Substitutions in a minibinder against a DUF4332 domain-containing protein

Target, a DUF4332 domain-containing protein from Geminicoccaceae: MAQDPSRSDWPAWSLPISKLRGVPQTARVRLKSRRITNCGQLLAAAAVAERRQSLARATGIDPLVLEAVVRRADMSRVNGIGAVFGMMLEELDILDVGALARQDPARLHGSLRDYNRQERIARRSPTPEEVEDWVRQARALPQVVTCPEEEPSS

Starting binder, 68 residues: MSFFERFRDLLERFRPEFSSEERFEEMLRLFERRWESARRILGGEVSEESARRRAVAFLMWVLAEEER

This is the structural model for those sequences.
Amino acid sequence: MAQDPSRSDWPAWSLPISKLRGVPQTARVRLKSRRITNCGQLLAAAAVAERRQSLARATGIDPLVLEAVVRRADMSRVNGIGAVFGMMLEELDILDVGALARQDPARLHGSLRDYNRQERIARRSPTPEEVEDWVRQARALPQVVTCPEEEPSS
Amino acid sequence: MSFFERFRDLLERFRPEFSSEERFEEMLRLFERRWESARRILGGEVSEESARRRAVAFLMWVLAEEER
């Protein structure tokens, strides 16, 4: 069982921001100028909504863009999802670890399979075992990303 | 309210990032189709703020693919 304890001790999560898919180069450059280059640093600086707003103002990054990068950094703490499956999760309103932790694995698998069959986003759909593992991981991780309003659950 | 009107401020903010009006319009068609497909699976409406977060995430993904 491969587990990196820094995924739970999230300020130490050292995955580079450059490994996240879909991060604009301008956002990466502006974060780097503030010495924010890995996901742990980004989460420490911006996982809390009020701190994220301050960082957006200081860097000039669009607040919604910054939030999306932060949520992708948060989700990267879950091993085994990958960029394409991560995009599918986002399109189904599962944007961070907290949202993933609230899912029923069997229903989530069915939703992902149905969505991928309709839209052919990924070459294959995730297996039930993969989805169960993602949800189990998410439930074991501390929830750290906040938003200005409460998210409705489905 | 039309799909474009719901997201107009975001779409206009991101429009200049696309290499052409044709590419932007291709993205709009894809976004609307994906949005509707996801809505049927999700089974309902989401908050305006949740909708905007999903829209931005989608736009960022599409723009990143264009830059590759």

The target site combines a loop at Arg21–Pro24, a helical stretch around Leu64, Val65 and Arg72, an acidic patch at Glu90, Glu91 and Asp93, and a helix bearing Tyr115 and Glu119. The binder meets it mainly through helices 2 and 3, with helix 1 reaching target Asp62 and Val65. All structures and outcomes here are model predictions, not experimental results. Each variant is made from the parent, the best design up to that point. Below, residues belong to the binder unless assigned to the target.

Glu49→Ala, in helix 3, is predicted to preserve binding. Glu49 lies against the like-charged target Glu149, whereas alanine has no lasting contact. Relief of repulsion may offset the lost packing. The parent is unchanged.

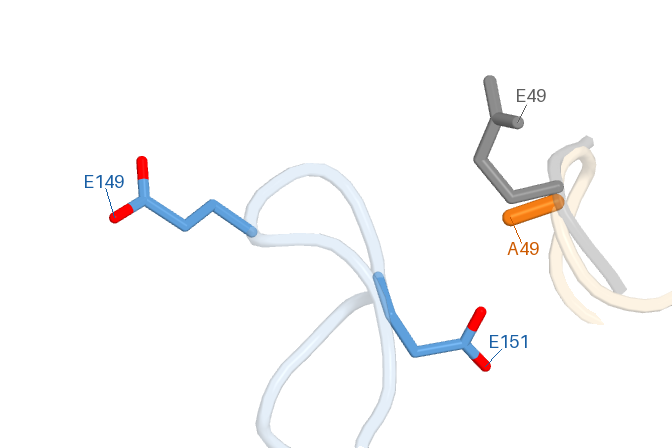
Glu49→Ala beside target Glu149 and Glu151, with the old side chain in gray, the new in orange and target residues in blue. Here and below, any dashes link polar atoms that lie close in one sampled model; a bond that most other predictions lack is treated as absent in the text.

With Ala64→Arg in helix 3, the binder is expected to bind less readily. Alanine rests on target Gly22, but arginine lies against target Arg21, and the salt bridge from Glu65 to that residue disappears. Added positive charge probably suits this loop poorly, and the substitution is dropped.

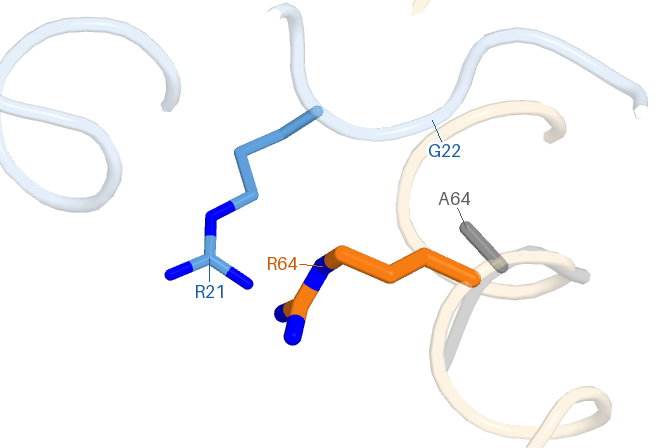
Ala64→Arg with target Arg21 and Gly22.

The Arg54→Ile variant, set against the parent, is a stronger predicted binder. This helix 3 position gives up a hydrogen bond to the backbone of target Glu91 but still packs against target Asp93. Arg39 now bonds to that backbone, and Arg13 gains contact with target Leu64, although Arg34 loses its salt bridge to target Glu119. The benefit may come from these rearrangements more than from isoleucine's own contact. This variant becomes the parent.

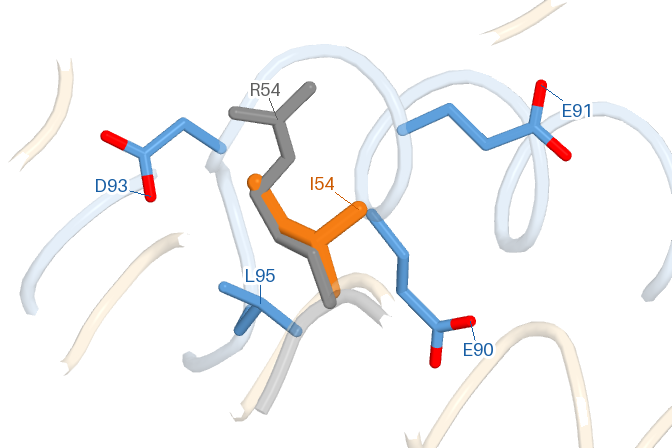
Arg54→Ile with target Glu90, Glu91, Asp93 and Leu95.

Combining Phe14→Trp, Ile41→Val, Ile54→Gly and Met60→Arg greatly weakens predicted binding. Trp14 keeps the contact with target Val65, but Val41 loses target Asp114 and Gly54 has no stable partner. Arg60 leaves target Val65 and Ala68 for Pro24, retaining Gly22. A helix-loosening glycine and a charge in a largely nonpolar spot are both plausible costs, though neither is isolated. The set is discarded.

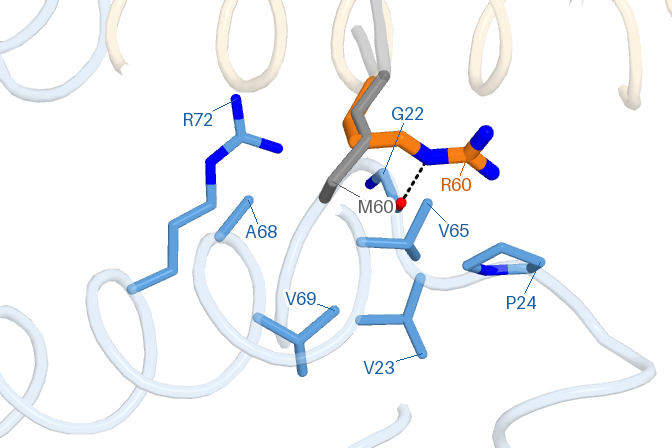
Met60→Arg with target Gly22, Pro24, Val65 and Ala68.

After Arg13→Gln in helix 1, the binder is modelled as binding less readily. Arginine forms a salt bridge with target Asp62 and lies against target Leu64, while the shorter, neutral glutamine only grazes Asp62. In this parent, arginine's charge and reach appear useful, and it stays.

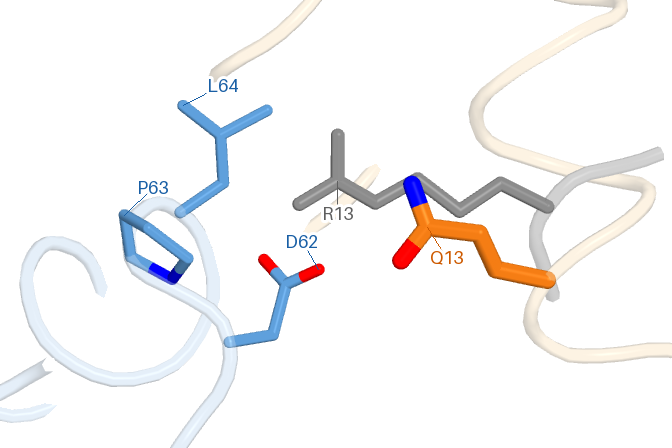
Arg13→Gln with target Asp62, Pro63 and Leu64.

The variant with Arg33→Glu, Ala38→Phe, Ile41→Ser and Val46→Leu is a far weaker predicted binder than the parent. Reversing the charge at 33 removes a salt bridge to target Glu119. Phe38 and Ser41 merely brush target Tyr115, against which alanine and isoleucine both pack, and Leu46, in a loop, loses a faint contact with target Asp93. Helix 2 seems to lose much of its grip, but no single substitution can be blamed. None is kept.

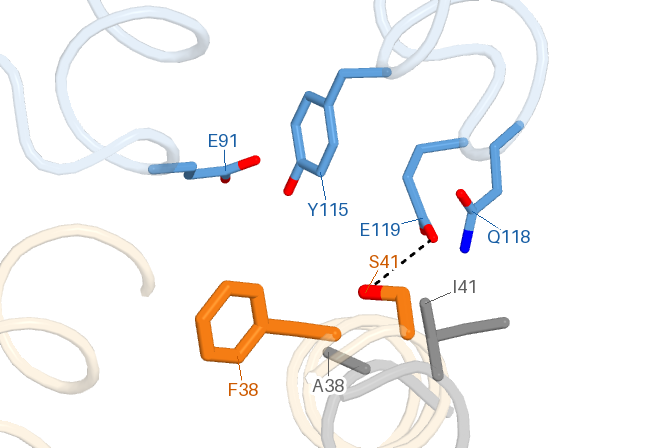
Ile41→Ser and Ala38→Phe with target Glu91, Tyr115, Gln118 and Glu119, the old binder laid onto the new pose.

Arg52→Ala, in helix 3, weakens computed binding. Arginine packs against target Leu64, which alanine does not reach, and Arg13 also leaves that leucine. The long aliphatic portion of arginine probably helps cover this hydrophobic side chain. Arg52 is retained.

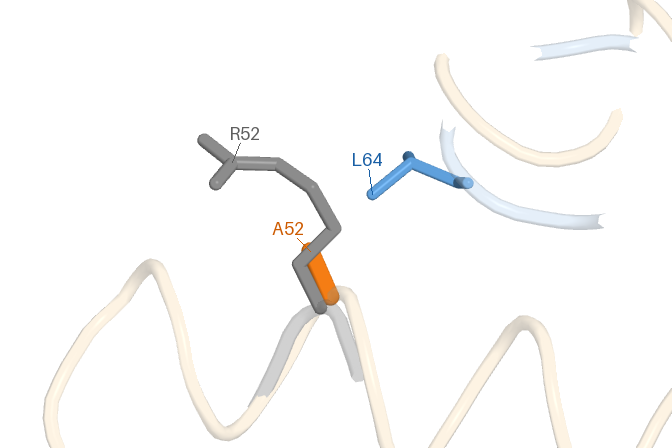
Arg52→Ala with target Leu64.

With Ile54→Leu, the binder is expected to bind much less readily. Leucine keeps target Asp93 and adds Glu91, yet Arg39 loses its hydrogen bond to the backbone of that glutamate, and Arg13 and Arg53 lose packing on target Leu64 and Arg71, respectively. The isomers are similarly hydrophobic, so shape is the likelier cause. Isoleucine stays.

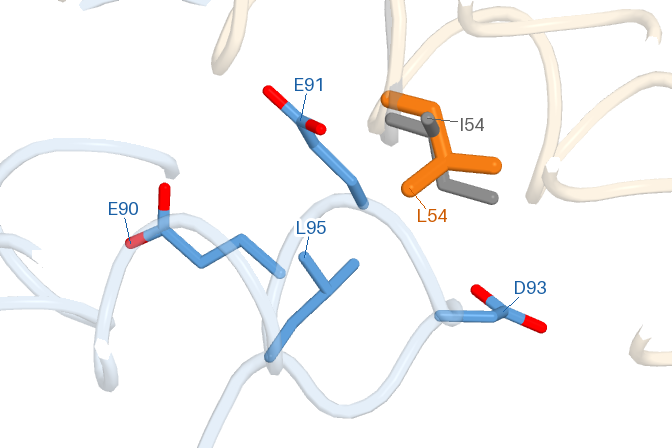
Ile54→Leu with target Glu90, Glu91, Asp93 and Leu95.

The Ile54→Lys variant is a far weaker predicted binder than the parent. Lysine lies against target Glu91 and Asp93 without forming a salt bridge, and the Arg39 hydrogen bond is again lost. Among the single substitutions here, only isoleucine is accompanied by that bond, suggesting that it leaves Arg39 access to the target backbone. The contacts do not fully explain the size of the loss, and the parent stands.

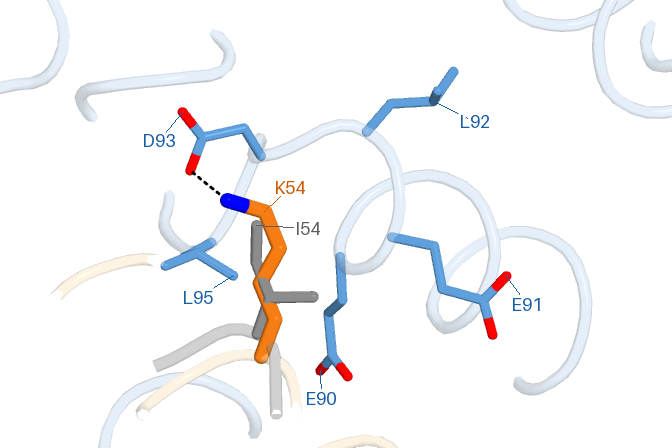
Ile54→Lys with target Glu90, Glu91, Leu92 and Asp93.

Phe14→Lys, in helix 1, sharply weakens predicted binding. Phenylalanine rests on target Val65, whereas lysine finds no lasting partner, and neighbouring Arg13 loses target Asp62 and Leu64. The aromatic ring may help seat this helix on the target or against the rest of the binder. It is retained.

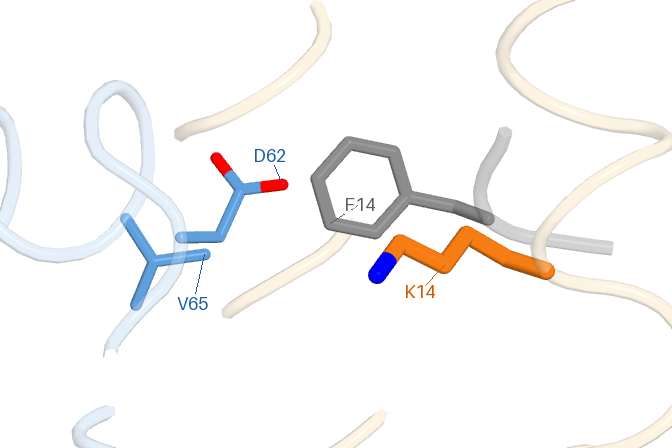
Phe14→Lys with target Asp62 and Val65.

Given Phe14→Arg, Ile41→Val, Val46→Leu and Ala57→Asn together, the binder is modelled as binding less readily. Arg14 scarcely reaches target Val65. Val41 keeps isoleucine's partners, Leu46 packs against target Asp93, and Asn57 preserves the backbone hydrogen bond to target Arg72. Position 14 is a reasonable suspect given the lysine result, but it is not isolated here. The set is not adopted.

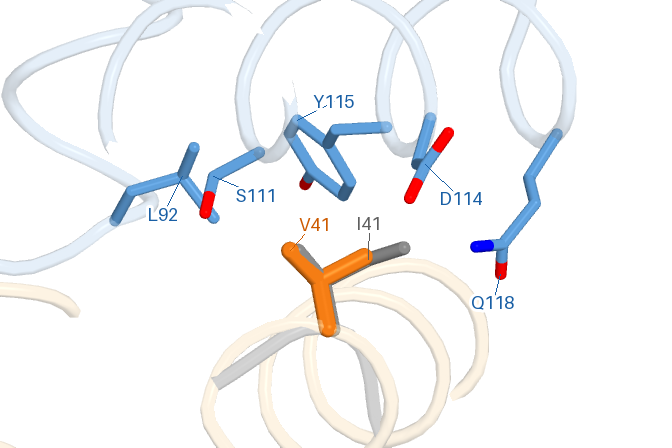
Ile41→Val with target Leu92, Ser111, Asp114 and Tyr115.

The variant with Arg8→Pro, Arg13→Gln, Ile54→Arg and Met60→Ala is a stronger predicted binder than the parent. Position 8, in helix 1, has no stable target contact before or after. Gln13 hydrogen-bonds to target Asp62 in place of the salt bridge, and the restored Arg54 bonds to the backbone of target Glu90. Ala60 rests on target Pro24, giving up methionine's contacts with target Gly22, Val65 and Ala68. Elsewhere, Arg39 gains a salt bridge to target Asp93 and Phe14 leaves target Val65.

Gln13 and Arg54 each fare less well than the residue they replace in earlier single comparisons, so context evidently matters. The smaller residue at 60 may let helix 3 settle differently against the target loop, although no substitution can be credited alone. All four are carried into the new parent.

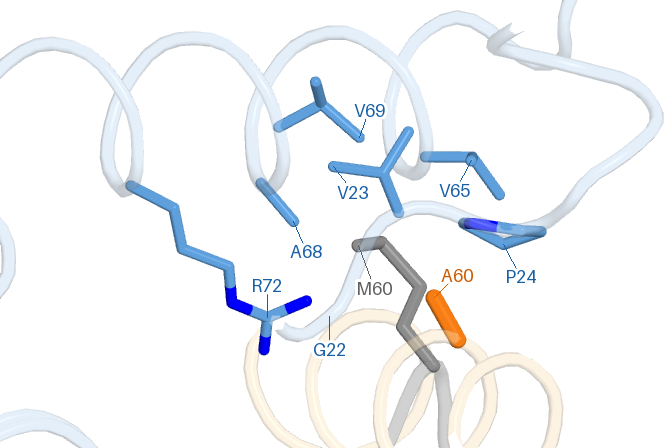
Met60→Ala with target Gly22, Pro24, Val65 and Ala68.

Glu5→Asp, Ser37→Thr, Val46→Pro and Ala57→Gly together leave predicted binding about the same. Loop positions 5 and 46 have no lasting target contact in either form. Thr37 keeps a hydrogen bond to target Glu119, loses that to Gln118 and adds packing on Tyr115. Gly57 still bonds to target Arg72, as expected of a backbone interaction. The parent is unchanged.

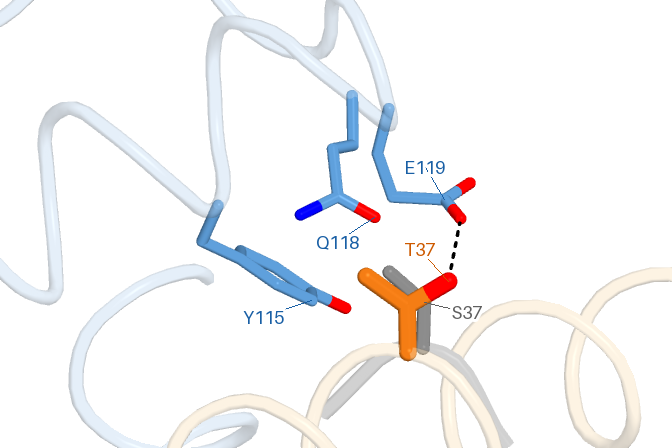
Ser37→Thr with target Tyr115, Gln118 and Glu119.

With Ala38→Glu, Ile41→Met, Phe58→Met and Leu63→Phe, the binder is expected to bind far less readily. No reliable arrangement of the complex emerges, so new contacts cannot be assigned. In the parent, Ala38 and Ile41 lie against target Tyr115, Phe58 grazes target Arg72 and Glu91, and Leu63 rests on target Pro24. Glutamate at 38 could crowd the tyrosine and repel nearby target acids, but this is conjecture. The set is discarded.

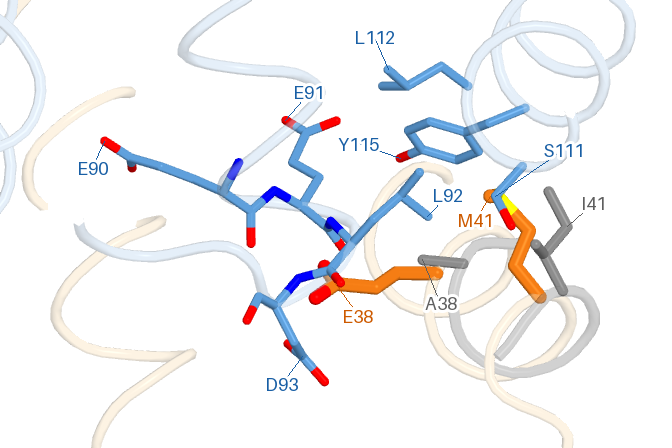
Ile41→Met and Ala38→Glu with target Glu91, Leu92, Ser111 and Tyr115, the variant laid onto the parent's pose.

The Ile41→Val variant is predicted to bind about as well as the parent. Valine keeps target Ser111 and Tyr115 and exchanges Asp114 for Leu92. Either β-branched hydrophobic residue seems adequate, which suggests that valine is not the main cost in the earlier combinations containing it. Ile41 remains.

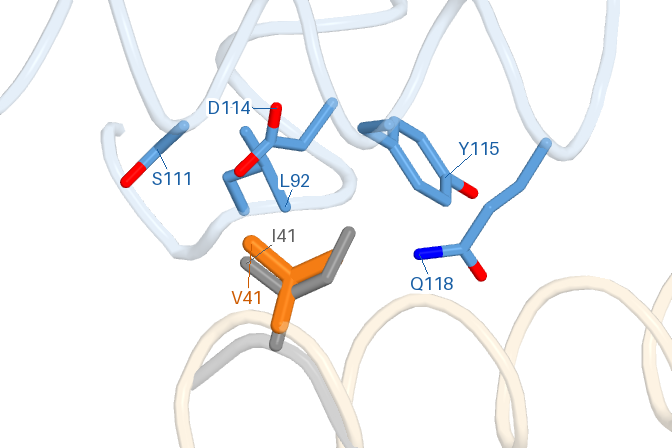
Ile41→Val with target Leu92, Ser111, Asp114 and Tyr115.

Combining Gln13→His, Arg53→Leu, Val56→His and Glu65→Tyr weakens computed binding. His13 still bonds to target Asp62, and His56 still covers target Leu64 and Val65. Leu53 packs against target Leu64, Glu67, Arg71 and Leu95, escaping the like charge of Arg71 but forfeiting the salt bridge to Glu67. Tyr65 loses the salt bridge to target Arg21. The missing charge pairs may outweigh the added packing, and none of the substitutions is kept.

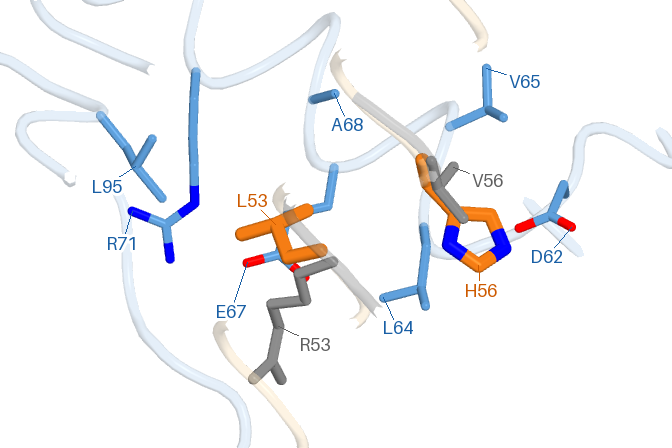
Arg53→Leu and Val56→His with target Leu64, Val65, Glu67, Arg71 and Leu95.

After Glu67→Gln, near the end of helix 3, the binder is modelled as binding much as before. Glutamine retains the packing and the hydrogen bond to the backbone of target Gln25, though not the contact with target Pro24. The charge appears dispensable, and the parent stands.

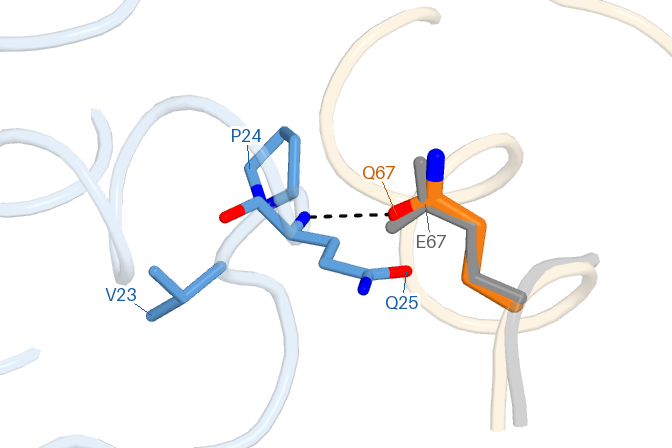
Glu67→Gln with target Val23, Pro24 and Gln25.

The variant with Gln13→Asn, Arg34→Tyr, Ser50→Arg and Ala60→Glu is a far weaker predicted binder than the parent, and its placement on the target is uncertain. Tyrosine cannot reproduce the salt bridge from Arg34 to target Glu91, and glutamate adds bulk and charge where Ala60 meets target Pro24. Asparagine shortens the side chain that reaches target Asp62, while Ser50 has only a faint contact, with target Glu151, to lose. The individual effects cannot be separated, and the set is dropped.

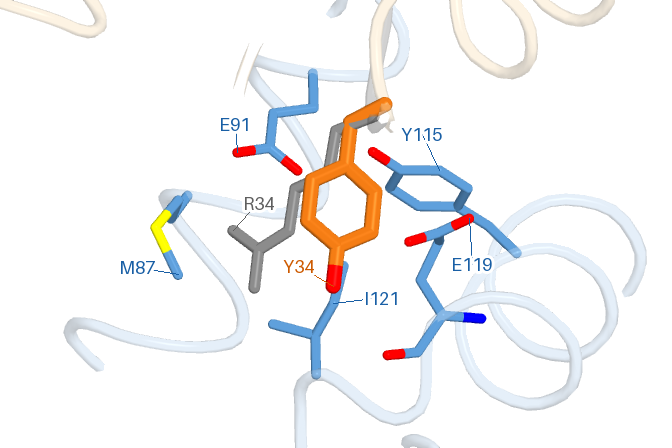
Arg34→Tyr with target Glu91, Tyr115, Glu119 and Ile121, the variant laid onto the parent's pose.

The best design overall differs from the start by Arg8→Pro, Arg13→Gln and Met60→Ala, position 54 having returned to arginine. It is predicted to bind far better than the start, with a confidently modelled interface.

Final binder: MSFFERFPDLLEQFRPEFSSEERFEEMLRLFERRWESARRILGGEVSEESARRRAVAFLAWVLAEEER

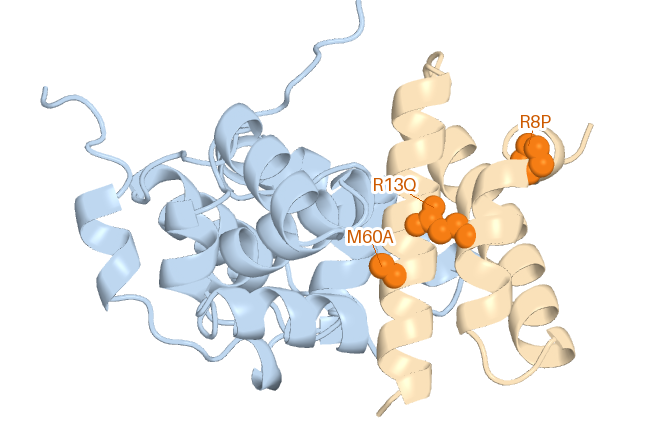
The whole final complex, with the target in pale blue, the binder in pale orange and side chains that differ from the start as orange spheres.

The predictions favor a binder that surrounds nonpolar packing with complementary charges. On helix 2, Ala38 and isoleucine or valine at 41 meet target Tyr115, Leu42 covers target Leu92, and arginines at 33, 34 and 39 pair with target Glu119, Glu91 and Asp93, respectively. On helix 3, Arg52 and Val56 cover target Leu64, Arg53 pairs with target Glu67, and Trp61 lies against target Arg72, Ala83 and Met87. The target's Arg21–Pro24 loop is met by small residues at 60 and 64 and an acid at 65. Many of these roles rest on modelled contacts and combined substitutions rather than single tests.

Positions 13 and 54 depend on context: the predictions favor arginine and isoleucine, respectively, in the earlier parent, but glutamine and arginine in the combination that includes Pro8 and Ala60. Position 67 accepts an acid or an amide. The predictions disfavor arginine at 64 and, in the parent tested, alanine at 52, lysine at 14 and leucine or lysine at 54. Less certainly, they argue against larger residues at 38, serine at 41 and charged residues at 60.